An aspartate in a loop, with two glutamines just before it and a lysine just after, marked the site chosen on a DJ-1/PfpI domain-containing protein. The binder was a 119-residue nanobody. All structures and binding outcomes here came from computation, not measurement.

Target sequence: MEQHATTTQTKESGGDGQKLKGKTVAILATDGVEQVELTEPRKALEQAGAKTVLVSPKSGKIQAFRHLDRGDTFDVDLSIQQADPKAFDALFLPGGAHNPDQLRTVPEVVEFVRAFAVTGKPVAAICHAAWTLVEADVVRGKTMTSWPSLRKDLENAGATWVDRDVVVDKGWVTSRKPADIPAFVNKVIEEMTEPQHARAH

Starting nanobody: EVQLVESGGGLVQPGGSLRLSCAASGFTISDYSMSWVRQAPGKGLEWIGRIWDTGFTSYNPSLKSLVTISRDNSKNTLYLQMNSLRAEDTATYYCARPGVRGGTNYDIWGQGTTVTVSS

Predicted complex (target, then binder):
């Protein structure tokens, strides 16, 4: 990394594993989230020093899936009704088809996503998660990727879709599927350590 | 310097309605997401709802049919309209400005206004 303006110097943690110290990431998900797309990026962000907050319209726990099979459940940290988009340094939207299919029907979710995007802070989305970004009407003019079946949806909403493991566009980081997660999280962490990008919304 | 002052509390009969006000000074309320919170005697804090800086409102699902939050930016004032009041709505009502880190962390509070619902 050419730009080394992090506080993860060896003095505090014995290394650079704290690049995101002091950062808080909203993870927005509900039932039907693809488990590995939630757990692996969450783990990487926390290992980098970030605090993650699982935000959901559902109370209690959400049910993750491994493809079509039920996975584990995860505690909801904050209801979407109480979540303030300005209180977060980044927004992460994991995938799973049913998860964003439900999220995009919830007015508070759509408004949270729209309001967060206007801040110009980093947005990360993987797999089908971009459906919620389409619903919030914030993809126009973006270059991004997704699960391939969303290509036409994104293009019709004004985005440029590309088939790559990770796409970065002015603080937005998008990926297609679980195999992309290593490249995805690396770029998410990189974007979160950089100065805020100007956004045209 | 920065202050929130609630008013409009008092004694009301069950089934009644009441409108609370929260006057802000030292900051512009339309720049913040503002919340109403209440505390019944001997109980913890209960979040009522929020008006976002954009004007969008969200509510505690258990109270959504009973309350409405609004604001008048020209008066720098937040309002809480409560209808069909019940004895369990007896509480001190606060307006609050959320702090950093999201959730229910509030950095500026009012002193509260007390509502008593009693026949």
């Amino acid at each position: 990394m050419e730009q080394h303006a992090t506080t993860t110097q060896t003095k505090e943690s014995g290394g650079d594993g704290q690049k995101l110290k002091g950062k808080t990431v909203a993870i927005l998900a509900t039932d039907g989230v693809e488990q590995v797309e939630l757990t692996e990026p969450r783990k990487a962000l926390e290992q980098a020093g970030a605090k993650t907050v699982l935000v959901s319209p559902k109370s209690g726990k959400i049910q993750a899936f491994r493809h079509l099979d039920r996975g584990d459940t995860f505690d909801v940290d904050l209801s979407i009704q109480q979540a303030d988009p300005k209180a977060f340094d980044a927004l992460f939207l994991p995938g799973g088809a049913h998860n964003p299919d439900q999220l995009r029907t919830v007015p508070e979710v759509v408004e949270f996503v729209r309001a967060f995007a206007v801040t110009g802070k980093p947005v990360a989305a993987i797999c089908h998660a971009a459906w919620t970004l389409v619903e919030a009407d914030v993809v126009r003019g973006k270059t991004m990727t997704s699960w391939p079946s969303l290509r036409k949806d994104l293009e019709n909403a004004g985005a440029t879709w590309v088939d790559r493991d990770v796409v970065v566009d002015k603080g937005w980081v998008t990926s297609r599927k679980p195999a992309d997660i290593p490249a995805f999280v690396n770029k998410v962490i990189e974007e979160m350590t950089e100065p805020q990008h100007a956004r045209a919304h | 310097e920065v202050q929130l002052v609630e008013s409009g509390g008092g004694l009301v009969q069950p089934g009644g309605s009441l409108r609370l006000s929260c006057a802000a000074s030292g900051f512009t309320i339309s720049d913040y997401s503002m919340s109403w919170v209440r505390q019944a005697p001997g109980k913890g804090l209960e979040w009522i709802g929020r008006i976002w800086d954009t004007g969008f409102t969200s509510y505690n699902p258990s109270l959504k049919s009973l309350v409405t939050i609004s604001r008048d930016n020209s008066k720098n004032t937040l309002y809480l309209q409560m209808n069909s009041l019940r004895a369990e709505d007896t509480a001190t009502y606060y307006c609050a400005r959320p702090g950093v880190r999201g959730g229910t962390n509030y950095d500026i509070w009012g002193q509260g206004t007390t509502v008593t619902v009693s026949s």

Numbering runs sequentially along each chain, without an antibody scheme. Initially, binder W47, R50 and S58 met target residues Q81 to D84, while binder W52, T54 and F56 reached the helix carrying target E111. Binder D53 paired with target K86, and binder R101 contacted target G22 and T24.

## Trial 1: position 54

The model indicated that T to P at position 54 weakened the interface. This CDR2 threonine had hydrogen-bonded to target E111, and the variant could not be placed reliably. Proline lacks the hydroxyl and may also have distorted the loop. The edit was dropped.

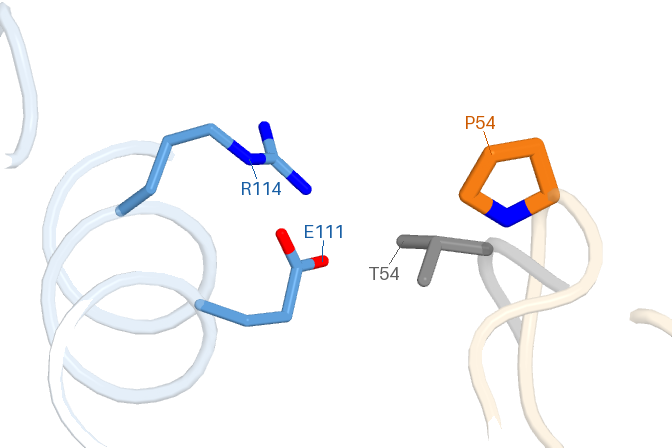
T to P at position 54, overlaid on the earlier pose near target E111 and R114, with the old side chain gray, the new orange and target residues blue. Here and below, any dashes link polar atoms that lie close in one sampled model; a bond that most other predictions lack is treated as absent in the text.

## Trial 2: position 52

Predicted affinity following W to Y at position 52 was lower. The CDR2 tryptophan had rested against target P85, E111, F112 and A115. Tyrosine gave no dependable binding geometry, leaving the cause unclear, and was discarded.

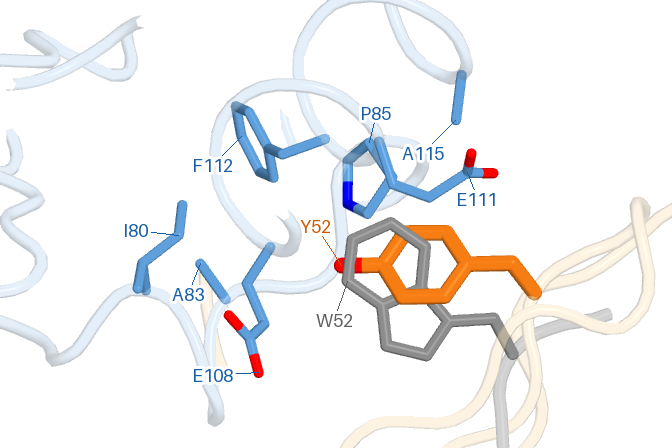
W to Y at position 52, near target P85, E111, F112 and A115.

## Trial 3: positions 58 and 101

Together, S to Y at position 58 and R to L at position 101 made predicted binding weaker. Binder S58 had hydrogen-bonded to the target Q81 backbone, and binder R101 to target T24 and the G22 backbone. The variant's placement was uncertain, neither edit could be blamed individually, and neither was kept.

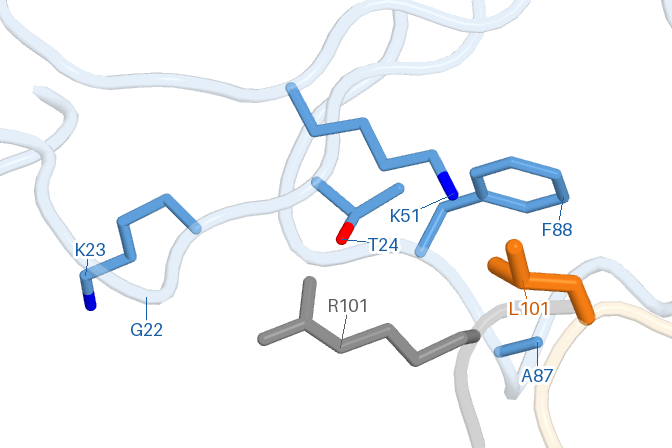
R to L at position 101, near target G22, T24 and K51.

## Trial 4: position 98

In the model, P to L at position 98 greatly strengthened the interface. The CDR3 proline had only grazed target D84, whereas leucine packed against target Q82. Nearby, binder R50 moved a hydrogen bond from the backbone of target Q82 to that of Q81. Leucine's longer reach or freer backbone may have improved the fit. This became the best design so far.

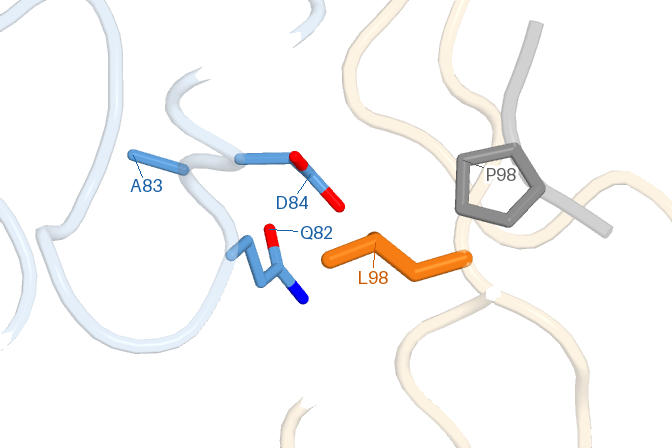
P to L at position 98, near target Q82, A83 and D84.

## Trial 5: positions 52 and 100

Computed affinity after W to A at position 52 and V to T at position 100 was higher. Alanine gave up the tryptophan's packing, and threonine only brushed target K86 and A87, where valine had packed against K86. Binder S33 gained a hydrogen bond to target D84, while binder T54 lost its bond to target E111. The binder may have settled toward the aspartate, though neither edit could be credited alone. Both were carried forward.

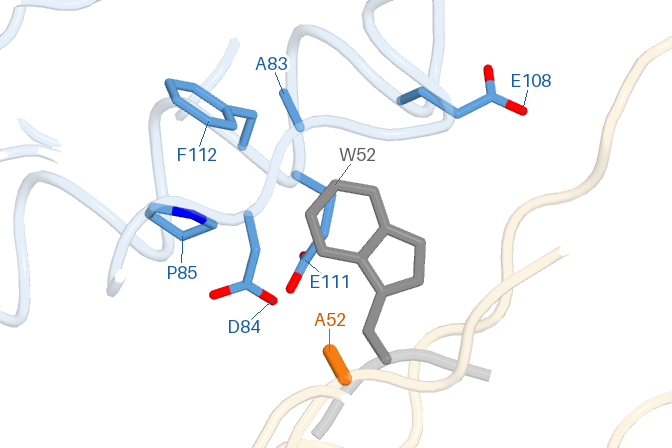
W to A at position 52, near target D84, P85, E111 and F112.

## Trial 6: positions 53 and 100

Combining D to S at position 53 with T to I at position 100 loosened the binder's predicted hold. Serine still touched target K86 but could not replace the aspartate's salt bridge. Isoleucine, like threonine, scarcely reached target K86 and A87. The lost charge pair may have contributed, and both edits were dropped.

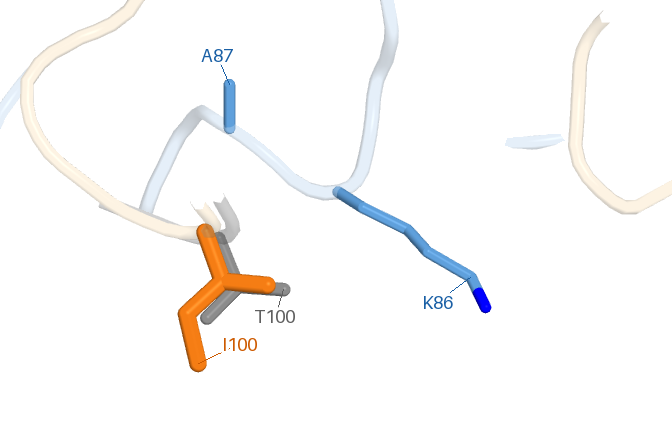
T to I at position 100, near target K86 and A87.

## Trial 7: position 100

Modelling showed that T to I at position 100 alone weakened the interface. Both side chains made only glancing contact with target K86 and A87, so the contacts did not explain the result. The previous loss therefore could not be assigned simply to position 53. Threonine stayed.

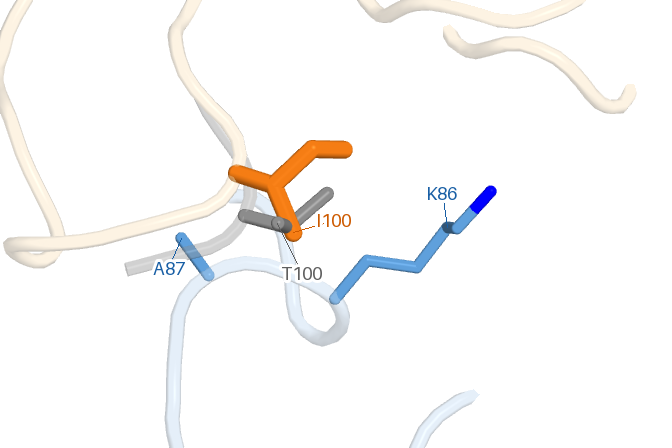
T to I at position 100, beside target K86 and A87.

## Trial 8: position 29

Predicted affinity rose following I to F at position 29. Neither residue at this CDR1 position touched the target consistently. Elsewhere, binder T104 gained a hydrogen bond to the target D84 backbone and left target L78, while binder S33 and R50 lost some packing. The benefit was probably indirect, perhaps through loop positioning. This became the best design so far.

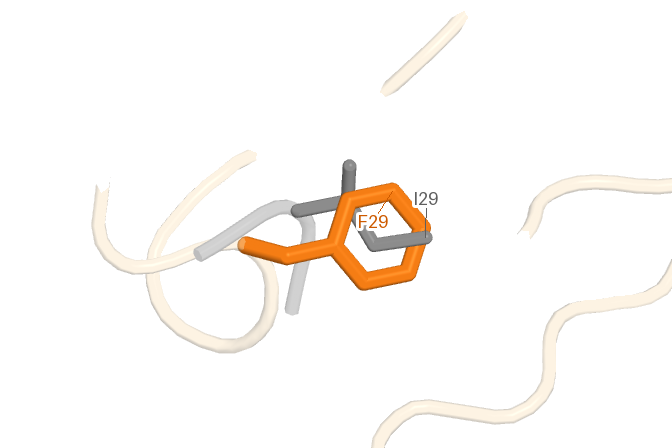
I to F at position 29, with no target residue close enough to draw.

## Trial 9: position 50

Changing R to F at position 50 left predicted binding far weaker. The CDR2 arginine had formed a salt bridge with target D84 and a hydrogen bond to the target A83 backbone. Phenylalanine can supply neither, which probably explained why no convincing complex emerged. Arginine was retained.

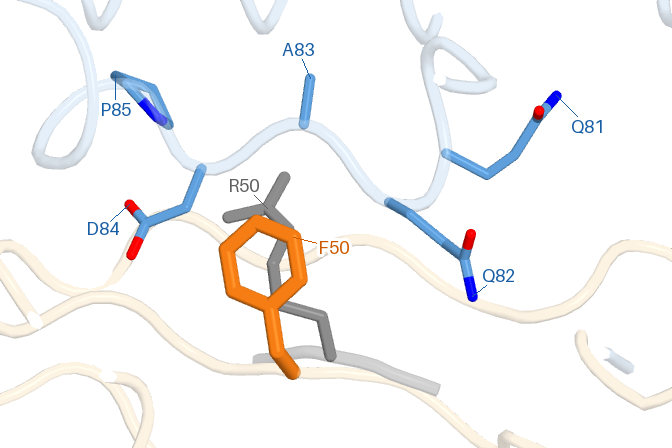
R to F at position 50, near target Q82, A83 and D84.

## Trial 10: position 33

According to the model, S to H at position 33 greatly weakened the interface. The CDR1 serine had hydrogen-bonded to target D84, and the variant had no reliable placement. Histidine can also donate hydrogen bonds, so its bulk was a plausible obstacle. The edit was discarded.

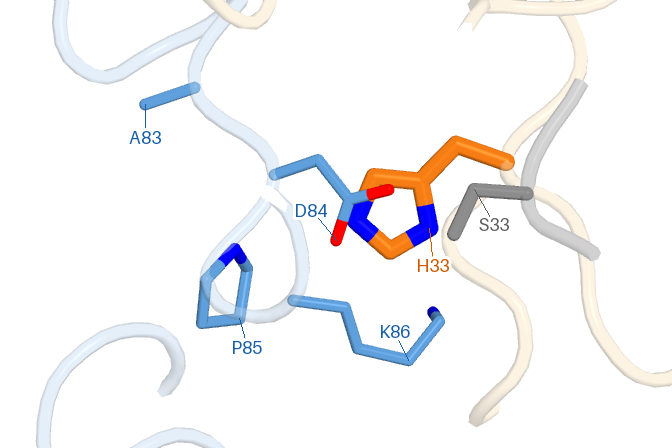
S to H at position 33, near target D84, P85 and K86.

## Trial 11: positions 99 and 100

Expected affinity after G to N at position 99 and T to I at position 100 was far lower. Glycine had lightly touched target D84 and A87, while asparagine brushed only A87. Isoleucine packed against target K86, but binder R50 lost its salt bridge to target D84, and binder G103 its backbone hydrogen bond with target A87. This suggested a displaced CDR3. Neither edit was kept.

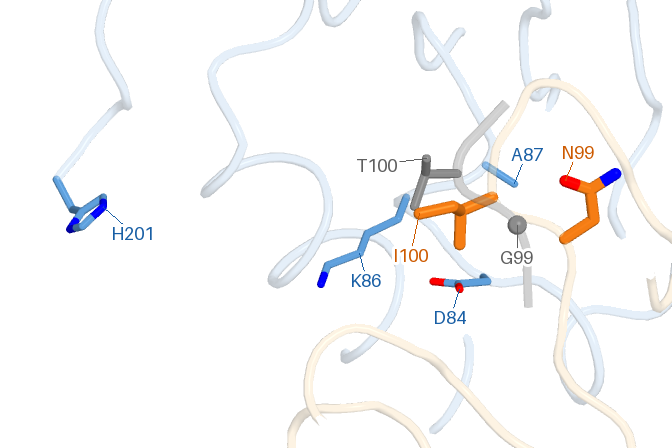
G to N at position 99 and T to I at position 100, near target D84, K86 and A87.

## Trial 12: position 102

Editing G to Q at position 102 made the binder's modelled grip much weaker. The glycine backbone had hydrogen-bonded to target K51, whereas glutamine merely packed against it. Binder T104 also lost its bond to the target D84 backbone. Glycine may have allowed a CDR3 shape that supported both bonds, and it was retained.

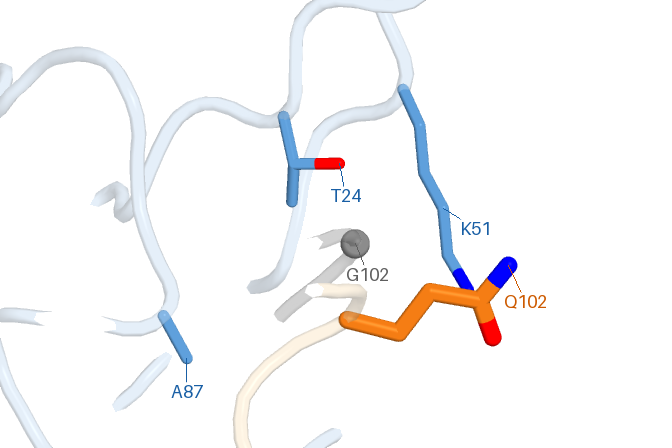
G to Q at position 102, near target T24, K51 and A87.

## Trial 13: position 100

The model found that T to I at position 100, now alone alongside binder F29, left the interface about as strong. Contact with target K86 and A87 remained marginal. This pointed to the asparagine, alone or in combination, as the source of the loss in trial 11. The best design so far kept threonine.

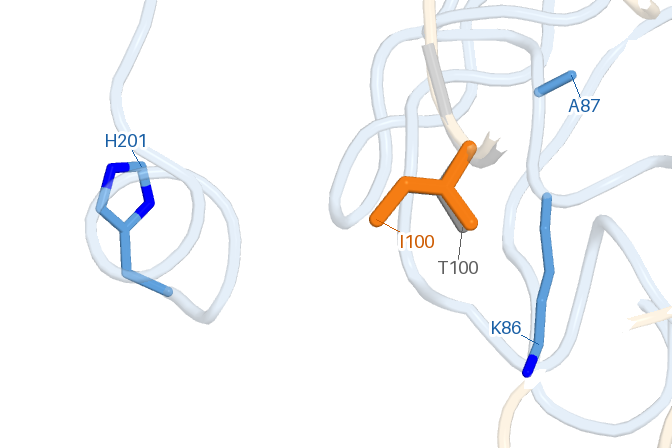
T to I at position 100, near target K86, A87 and H201.

## Trial 14: positions 50 and 53

Computed affinity fell sharply following R to G at position 50 and D to N at position 53. The edits removed the charged partners of target D84 and K86, and no trustworthy arrangement was found. Losing both salt bridges was a likely cause, although their shares could not be separated. Both edits were dropped.

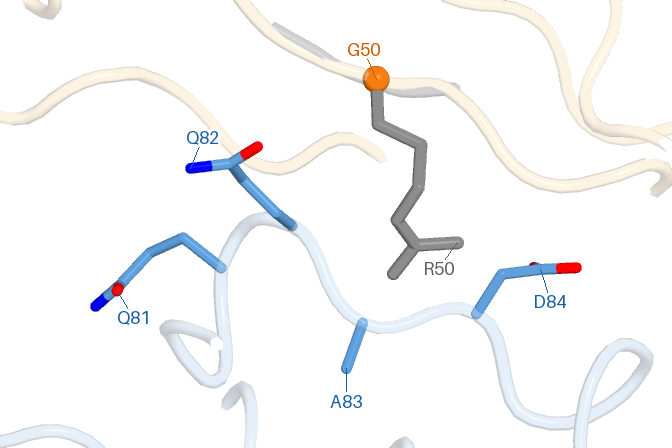
R to G at position 50, overlaid on the earlier pose near target A83 and D84.

## Trial 15: positions 56 and 58

Together, F to M at position 56 and S to R at position 58 rendered predicted binding far weaker. The phenylalanine had lain against target E108 and E111, and the serine had hydrogen-bonded to the target Q81 backbone. The variant's position was unresolved. Losing the flat ring or crowding the serine's place could have been responsible, and neither edit was kept.

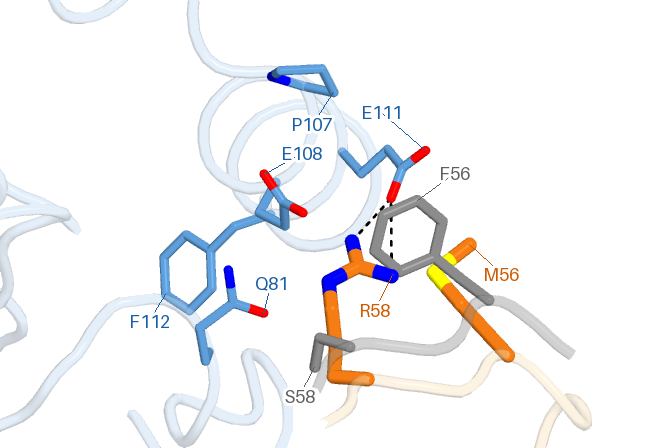
F to M at position 56 and S to R at position 58, near target Q81, E108 and E111.

## Trial 16: position 53

In the model, D to Q at position 53 weakened the interface. Neutral glutamine touched target K86 without the aspartate's salt bridge, and binder T104 lost its bond to the target D84 backbone. A preference for negative charge here would fit the serine and asparagine variants too. Aspartate stayed.

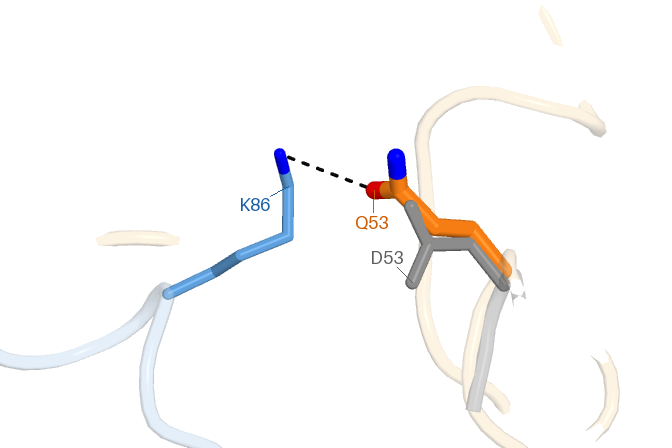
D to Q at position 53, beside target K86.

## The resulting design

The best design overall came from trial 8 and was predicted to bind far better than the start. It carried I to F at position 29, W to A at position 52, P to L at position 98 and V to T at position 100.

Final nanobody: EVQLVESGGGLVQPGGSLRLSCAASGFTFSDYSMSWVRQAPGKGLEWIGRIADTGFTSYNPSLKSLVTISRDNSKNTLYLQMNSLRAEDTATYYCARLGTRGGTNYDIWGQGTTVTVSS

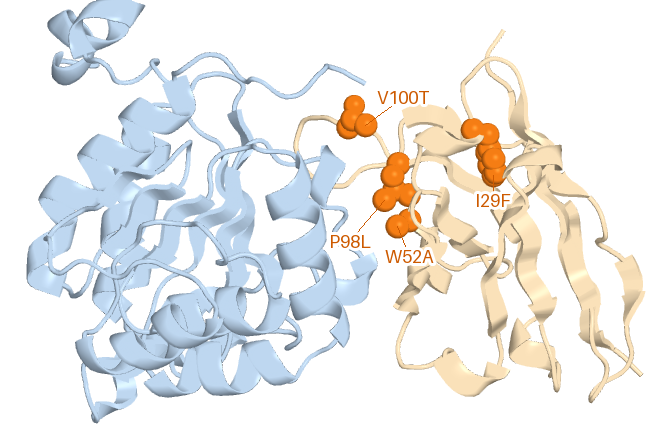
The final complex, with the target pale blue, the binder pale orange and side chains that differ from the start as orange spheres.

The predictions favored a binder that surrounded target D84, with arginine at position 50 for a salt bridge, a small hydroxyl at 33, leucine at 98 for packing, and threonine at 104 bonding to its backbone. They also favored an aspartate at 53 opposite target K86, and glycines at 102 and 103, whose backbones bonded to target K51 and A87. Aromatic binder residues W47 and F56 covered the target's Q81/Q82 and E108/E111 pairs, while small, polar binder S58 bonded to the target Q81 backbone. Phenylalanine at 29 appeared to help indirectly, and alanine at 52 with threonine at 100 helped as a pair.

The predictions disfavored neutralizing position 50 or 53, enlarging 33 or 102 and probably 99, placing proline at 54, and the paired edits that put a bulky residue at 58.